# Recognizing a phenylalanine loop on a GyrI-like protein

A phenylalanine in a loop just beyond a short helix is the landmark of this binding site. It belongs to the target, a GyrI-like small molecule binding domain-containing protein from Alphaproteobacteria, whose partner here is an 84-residue minibinder. All structures and binding effects described below are predictions, and none has been measured.

Target sequence: MQDTPEETLHDKETLHDKVARVVGTTRYPFPGQTDWHADYVTHINAGTPKRGIPAPWGMHYSDICVVDGTDRVREVGEVELEPGPDCVAHWSIASEAADDDTDSGERHFFVYVPAGMEAATKTLLDEAGISYAGVRGFREVDGAIEVVPFVTTGETKDHQVTRAA

Starting binder: MTIKIKIDVEDDPEVRRLLSRGANYLLEQYLEMPPGIELTKPINVPKAIFTIRFKGDEAIISRSKKNPDGSLEPEKELEKYNIR

In the starting model, that phenylalanine, target F30, is surrounded by L18, R21 and Y25 from the binder's first helix and K41 and I43 from its first strand. Nearby, binder Q29, M33, I37 and L39 lie against a helical patch made of target K18, R21, V22, T25 and T26. Both chains have an arginine numbered 21. Each design is made from the current lead and compared with it, beginning with the starting binder.

## 1. E32L+M33A+I43R

Together, E32L+M33A+I43R are predicted to weaken binding greatly. In the lead, E32 on the binder helix grazes target R21, M33 in the following loop rests on target R21 and V22, and I43 on the strand meets target F30. The variant has no reliable bound model. Shrinking one nonpolar side chain and making another charged may erode both patches, but the effects cannot be separated. The starting binder remains the lead.

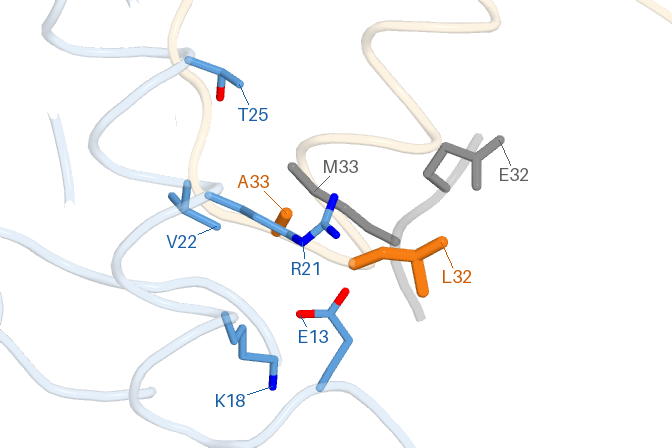
Binder M33A and E32L, overlaid on the lead's pose near target K18, R21 and V22, with old side chains gray, new ones orange and target residues blue. Throughout, dashed lines are the polar contacts of just the one model drawn; the text follows the consensus of the predictions, so the two can differ.

## 2. Y25D+E32L

A large predicted loss follows Y25D+E32L, and the pair is dropped. From the binder helix, Y25 covers target T25, F30 and P31. Aspartate is short and costly to strip of water, so it probably suits this largely nonpolar surface poorly. The variant cannot be placed with confidence, however, and E32L may contribute.

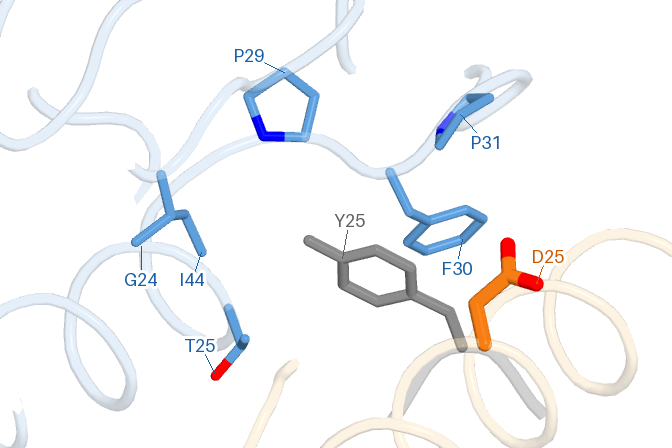
Binder Y25D, overlaid on the lead's pose beside target T25, F30 and P31.

## 3. L18W+P34D+I43V

L18W+P34D+I43V is expected to hurt badly and is not kept. The helix tryptophan retains leucine's contacts with target F30 and Q33, reaches target T34 and D35, and hydrogen-bonds to the target G32 backbone. In the binder loop, where proline had no lasting contact, D34 forms a salt bridge with target K18 but approaches the like charge of target E13.

Meanwhile, the shorter binder V43 almost loses target F30, and binder K41 gives up its hydrogen bond to the target T25 backbone. These costs may outweigh the added contacts.

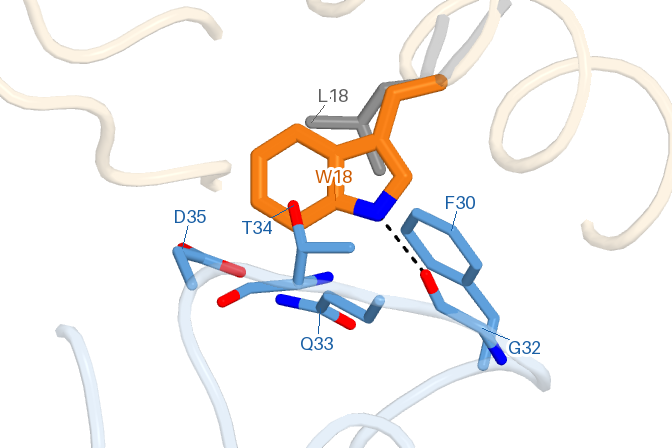
Binder L18W beside target F30, G32, Q33, T34 and D35.

## 4. Y25H+E32M+P34E

The prediction for Y25H+E32M+P34E is a large loss, leaving the lead unchanged. Binder H25 still meets target F30 but no longer covers target T25 or P31. Binder E34 gains a salt bridge to target K18, binder L26 settles against target T25, and binder M32 only brushes the surface. The smaller, more polar ring is a plausible cause, though it is not tested alone.

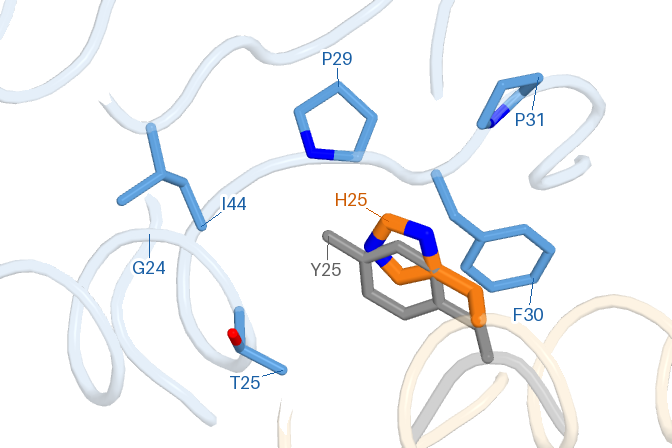
Binder Y25H near target T25, F30 and P31.

## 5. L18A+R21Y+T40V

L18A+R21Y+T40V is predicted to weaken binding sharply and is discarded. In the lead, binder helix residues L18 and R21 both touch target F30, while binder T40 on the strand skims target T26. No dependable complex emerges for the variant. Altering two neighbors of the phenylalanine at once may disrupt its enclosure.

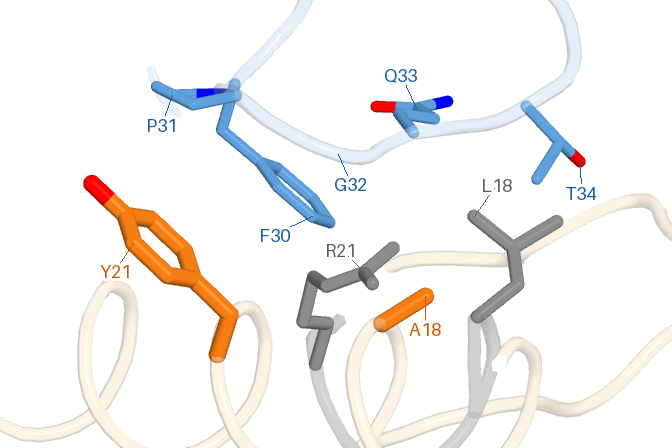
Binder L18A and R21Y near target F30, G32 and Q33.

## 6. L26M+P42R

L26M+P42R brings a predicted gain and becomes the current lead. On the binder helix, L26 scarcely reached target T25, whereas the longer, flexible methionine lies against it. On the strand, P42 grazed target T26 and Q33, while arginine extends to target Q160. Extra reach at either marginal position could account for the gain.

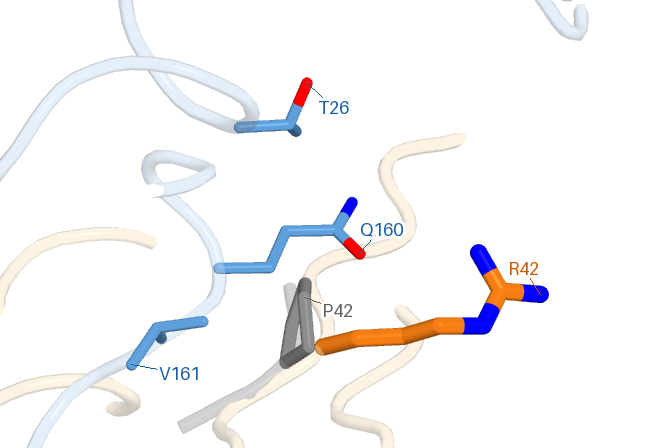
Binder P42R with target T26, Q160 and V161.

## 7. R21N+G36S

Adding R21N+G36S is expected to hurt considerably, so neither mutation is carried forward. In the current lead, binder R21 lies against target F30 and hydrogen-bonds to the target G32 backbone. Asparagine keeps the ring contact but loses the bond. Binder loop position 36 only skims target G143 with either residue, although replacing glycine could also restrict the backbone.

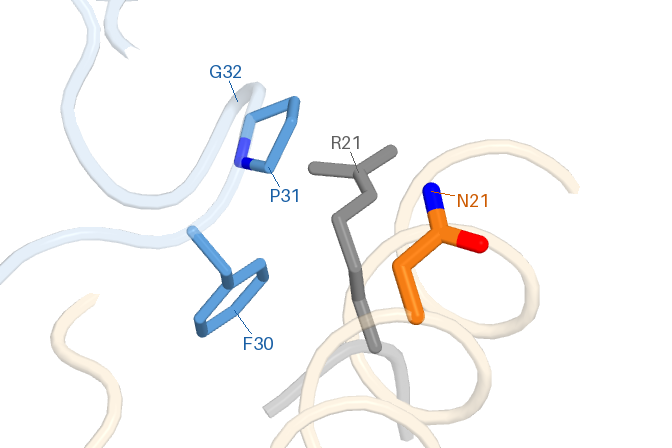
Binder R21N beside target F30, P31 and G32.

## 8. E38Y+L39R

With E38Y+L39R comes a large predicted loss, and the lead stands. Binder E38, in the loop, touches target A144 and shares a main-chain hydrogen bond with target G143. Binder L39, on the strand, sits on target V22 and T26. The variant's placement is uncertain, but burying a charge where leucine meets valine is a likely penalty. The tyrosine's share is unknown.

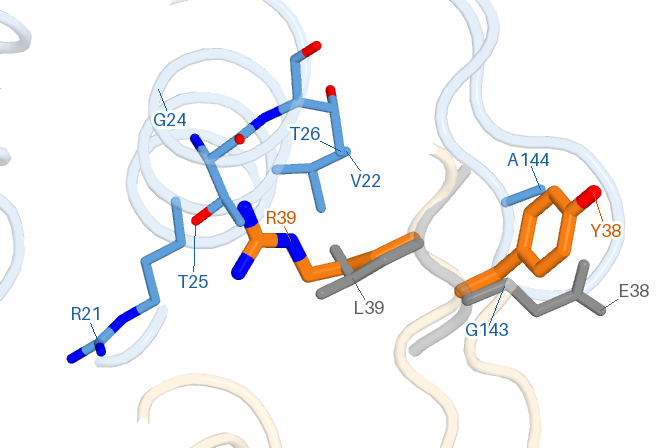
Binder L39R and E38Y, overlaid on the lead's pose near target V22, T26, G143 and A144.

## 9. Q29A

Q29A is predicted to weaken binding and is set aside. This binder helix position touches target T25 before and after, so the contacts do not explain the loss. Alanine may simply cover less surface.

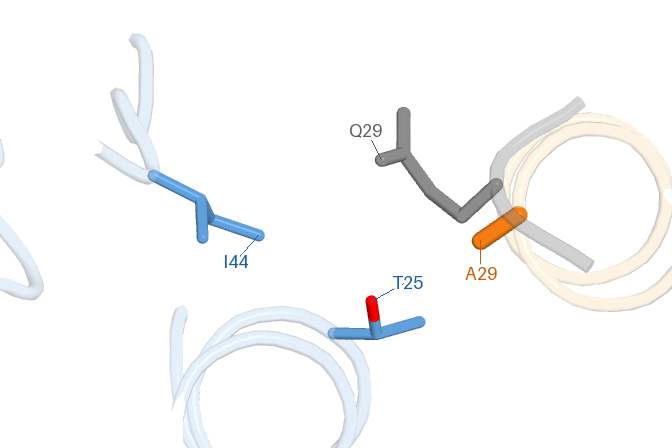
Binder Q29A near target T25 and I44.

## 10. R21N

On its own, binder R21N gives a large predicted loss and is rejected. As in design 7, contact with target F30 survives while the hydrogen bond to the target G32 backbone disappears, so G36S is not needed for a loss of this size. Arginine's advantage is probably reach: its long chain can lie along the ring while its tip donates a hydrogen bond farther on.

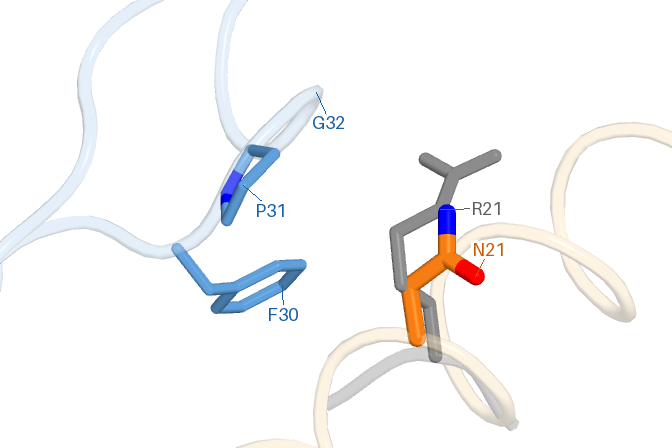
The single binder mutation R21N with target F30, P31 and G32.

## 11. Y25K

Y25K is expected to hurt severely, and the lead keeps its tyrosine. That ring spans target T25, F30 and P31, and with lysine no trustworthy bound arrangement is found. This single mutation isolates the importance of binder position 25, which designs 2 and 4 only suggested. A slender, charged chain seems unable to replace a broad aromatic face.

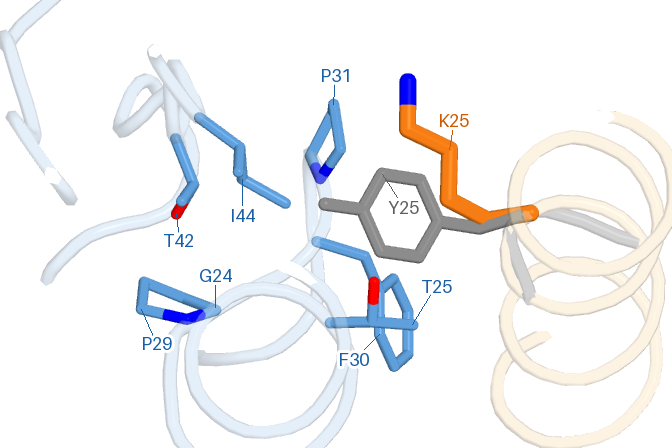
Binder Y25K, overlaid on the lead's pose beside target T25, F30 and P31.

## 12. M33L

M33L is predicted to strengthen binding and joins the current lead. In the preceding lead, this loop methionine rests only on target R21, whereas leucine engages target K18, R21 and V22. Its branched shape may fit better among the valine and the hydrocarbon stems of the charged residues.

The neighbors respond too. Binder Y25 gains a hydrogen bond to the target G24 backbone, while binder Q29 hydrogen-bonds to target R21 and touches target I44.

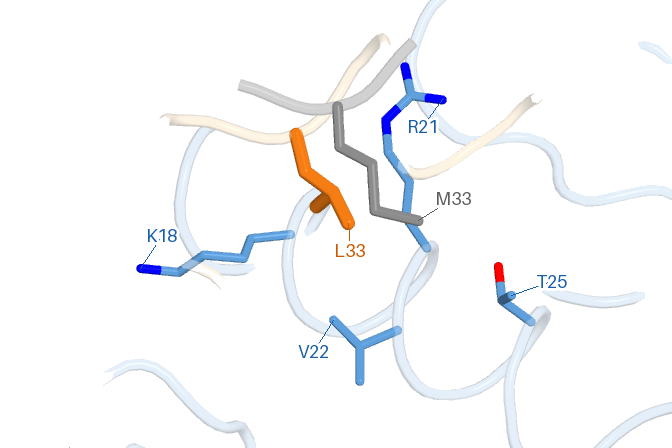
Binder M33L among target K18, R21, V22 and T25.

## 13. Y25W+Q29N+E38K

Y25W+Q29N+E38K yields a predicted gain, and all three mutations pass into the lead. Tryptophan keeps tyrosine's contacts with target T25 and F30 and extends to target strand residues T42 and I44. Its hydrogen bond goes to the backbone of target T25 instead of G24. Binder N29 retains the hydrogen bond to target R21 and the contact with target T25, exchanging contact with target I44 for packing against that arginine.

Binder K38 preserves the main-chain bond to target G143, lies against target G143 and A144, and adds a hydrogen bond to the target D142 backbone. Binder K41 also gains a bond to the target T26 backbone. The larger ring is an appealing explanation, but no mutation can be credited individually.

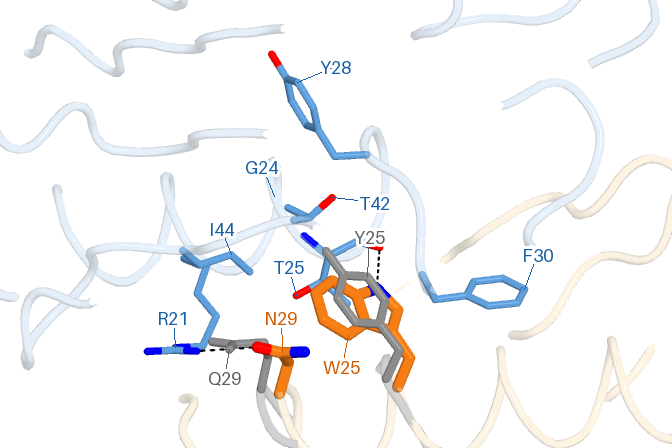
Binder Y25W and Q29N with target R21, T25, F30, T42 and I44.

## 14. L33M

The reversal L33M is expected to hurt, so leucine stays. Methionine touches target R21 and V22 but not K18. Binder N29 and E32 lose their interactions with target R21, although binder L18 gains contact with target Q33. Leucine is thus favored in two backgrounds, perhaps because it also helps seat the target arginine against the binder helix.

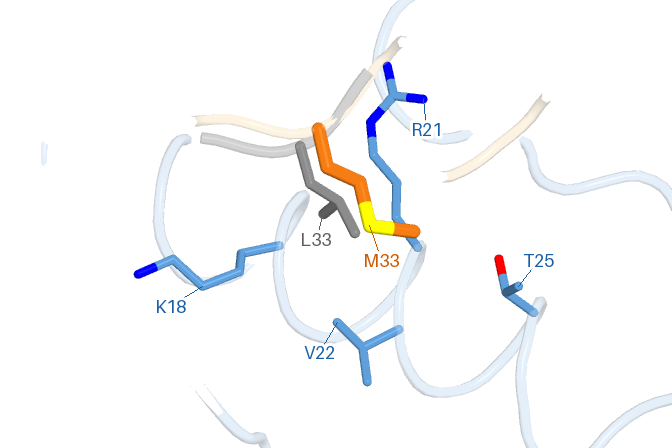
Binder L33M near target K18, R21 and V22.

## 15. R21K+E32I

For R21K+E32I the predicted loss is large, and neither mutation is retained. In the current lead, binder R21 touches target F30 and now hydrogen-bonds to the target P31 backbone, while binder E32 lies against target R21. The variant gives no credible complex. Lysine keeps the charge but lacks arginine's flat hydrogen-bonding tip, and isoleucine removes a negative charge near the target arginine. Either could matter.

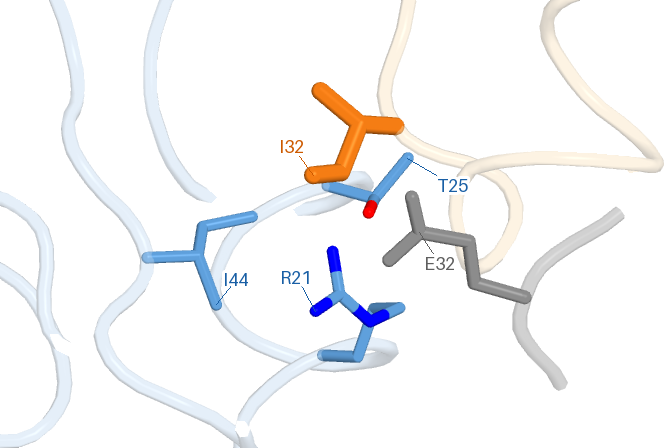
Binder E32I, overlaid on the lead's pose near target R21, T25 and I44.

## 16. W25V+T40S+R42L

W25V+T40S+R42L is predicted to weaken binding greatly and is not adopted. In the lead, binder W25 bridges target T25, F30, T42 and I44. On the binder strand, T40 grazes target T26 and R42 now meets target A165. Valine is probably too small to span the tryptophan's site, but the bound geometry is unresolved and the strand mutations may contribute.

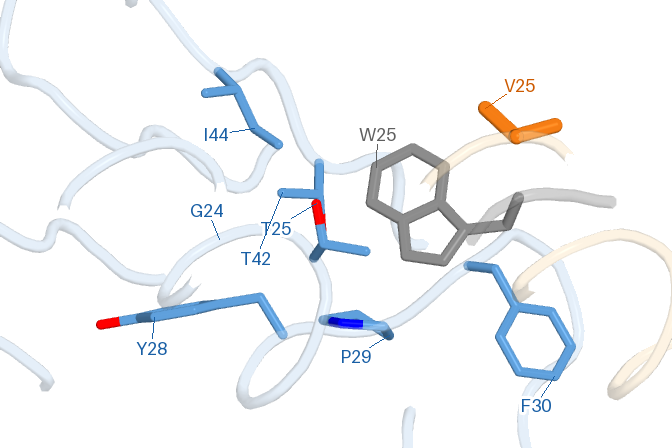
Binder W25V, overlaid on the lead's pose beside target T25, F30, T42 and I44.

## The final design

Design 13 is the best overall, with a large predicted gain over the start and a confidently modelled interface. It carries Y25W+L26M+Q29N+M33L+E38K+P42R.

Final binder: MTIKIKIDVEDDPEVRRLLSRGANWMLENYLELPPGIKLTKRINVPKAIFTIRFKGDEAIISRSKKNPDGSLEPEKELEKYNIR

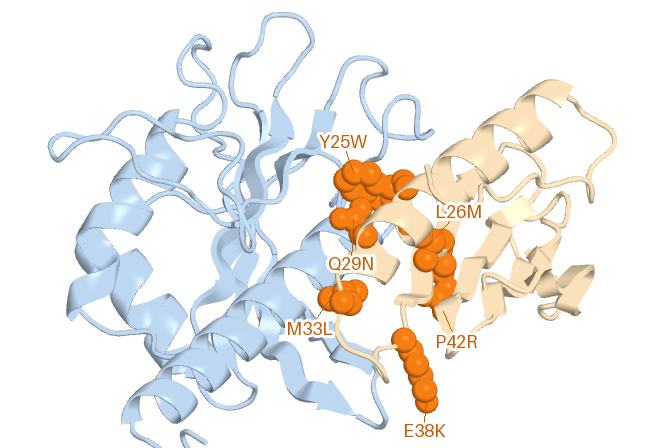
The whole final complex, with the target pale blue, the binder pale orange and side chains that differ from the start as orange spheres.

## What this target wants from a binder

The predictions favor enclosing target F30 with binder positions 18, 21, 25, 41 and 43. Position 25 suits a large aromatic residue, tyrosine or, in the best design, tryptophan. Position 21 favors arginine, which reaches the target loop's backbone. Binder L18 and I43 supply nonpolar contact, though neither is varied alone. Binder K41 hydrogen-bonds to the backbone of target T25, T26 and Y28, and binder N44 bonds to target T34 and D35, but no substitutes are tested for either.

Along the target helix, the models favor leucine over methionine at binder position 33 and an amide over alanine at 29. The best design also retains E32 beside target R21 and L39 on target V22. Binder M26, K38 and R42 are supported only as parts of combinations.

The clearest choices to avoid in the binder are lysine at 25 and asparagine at 21. Combinations that shrink 25 or 43, put arginine at 39 or 43, or make 32 nonpolar are also predicted to fare poorly. New salt bridges to target K18 do not rescue designs that lose packing around target F30.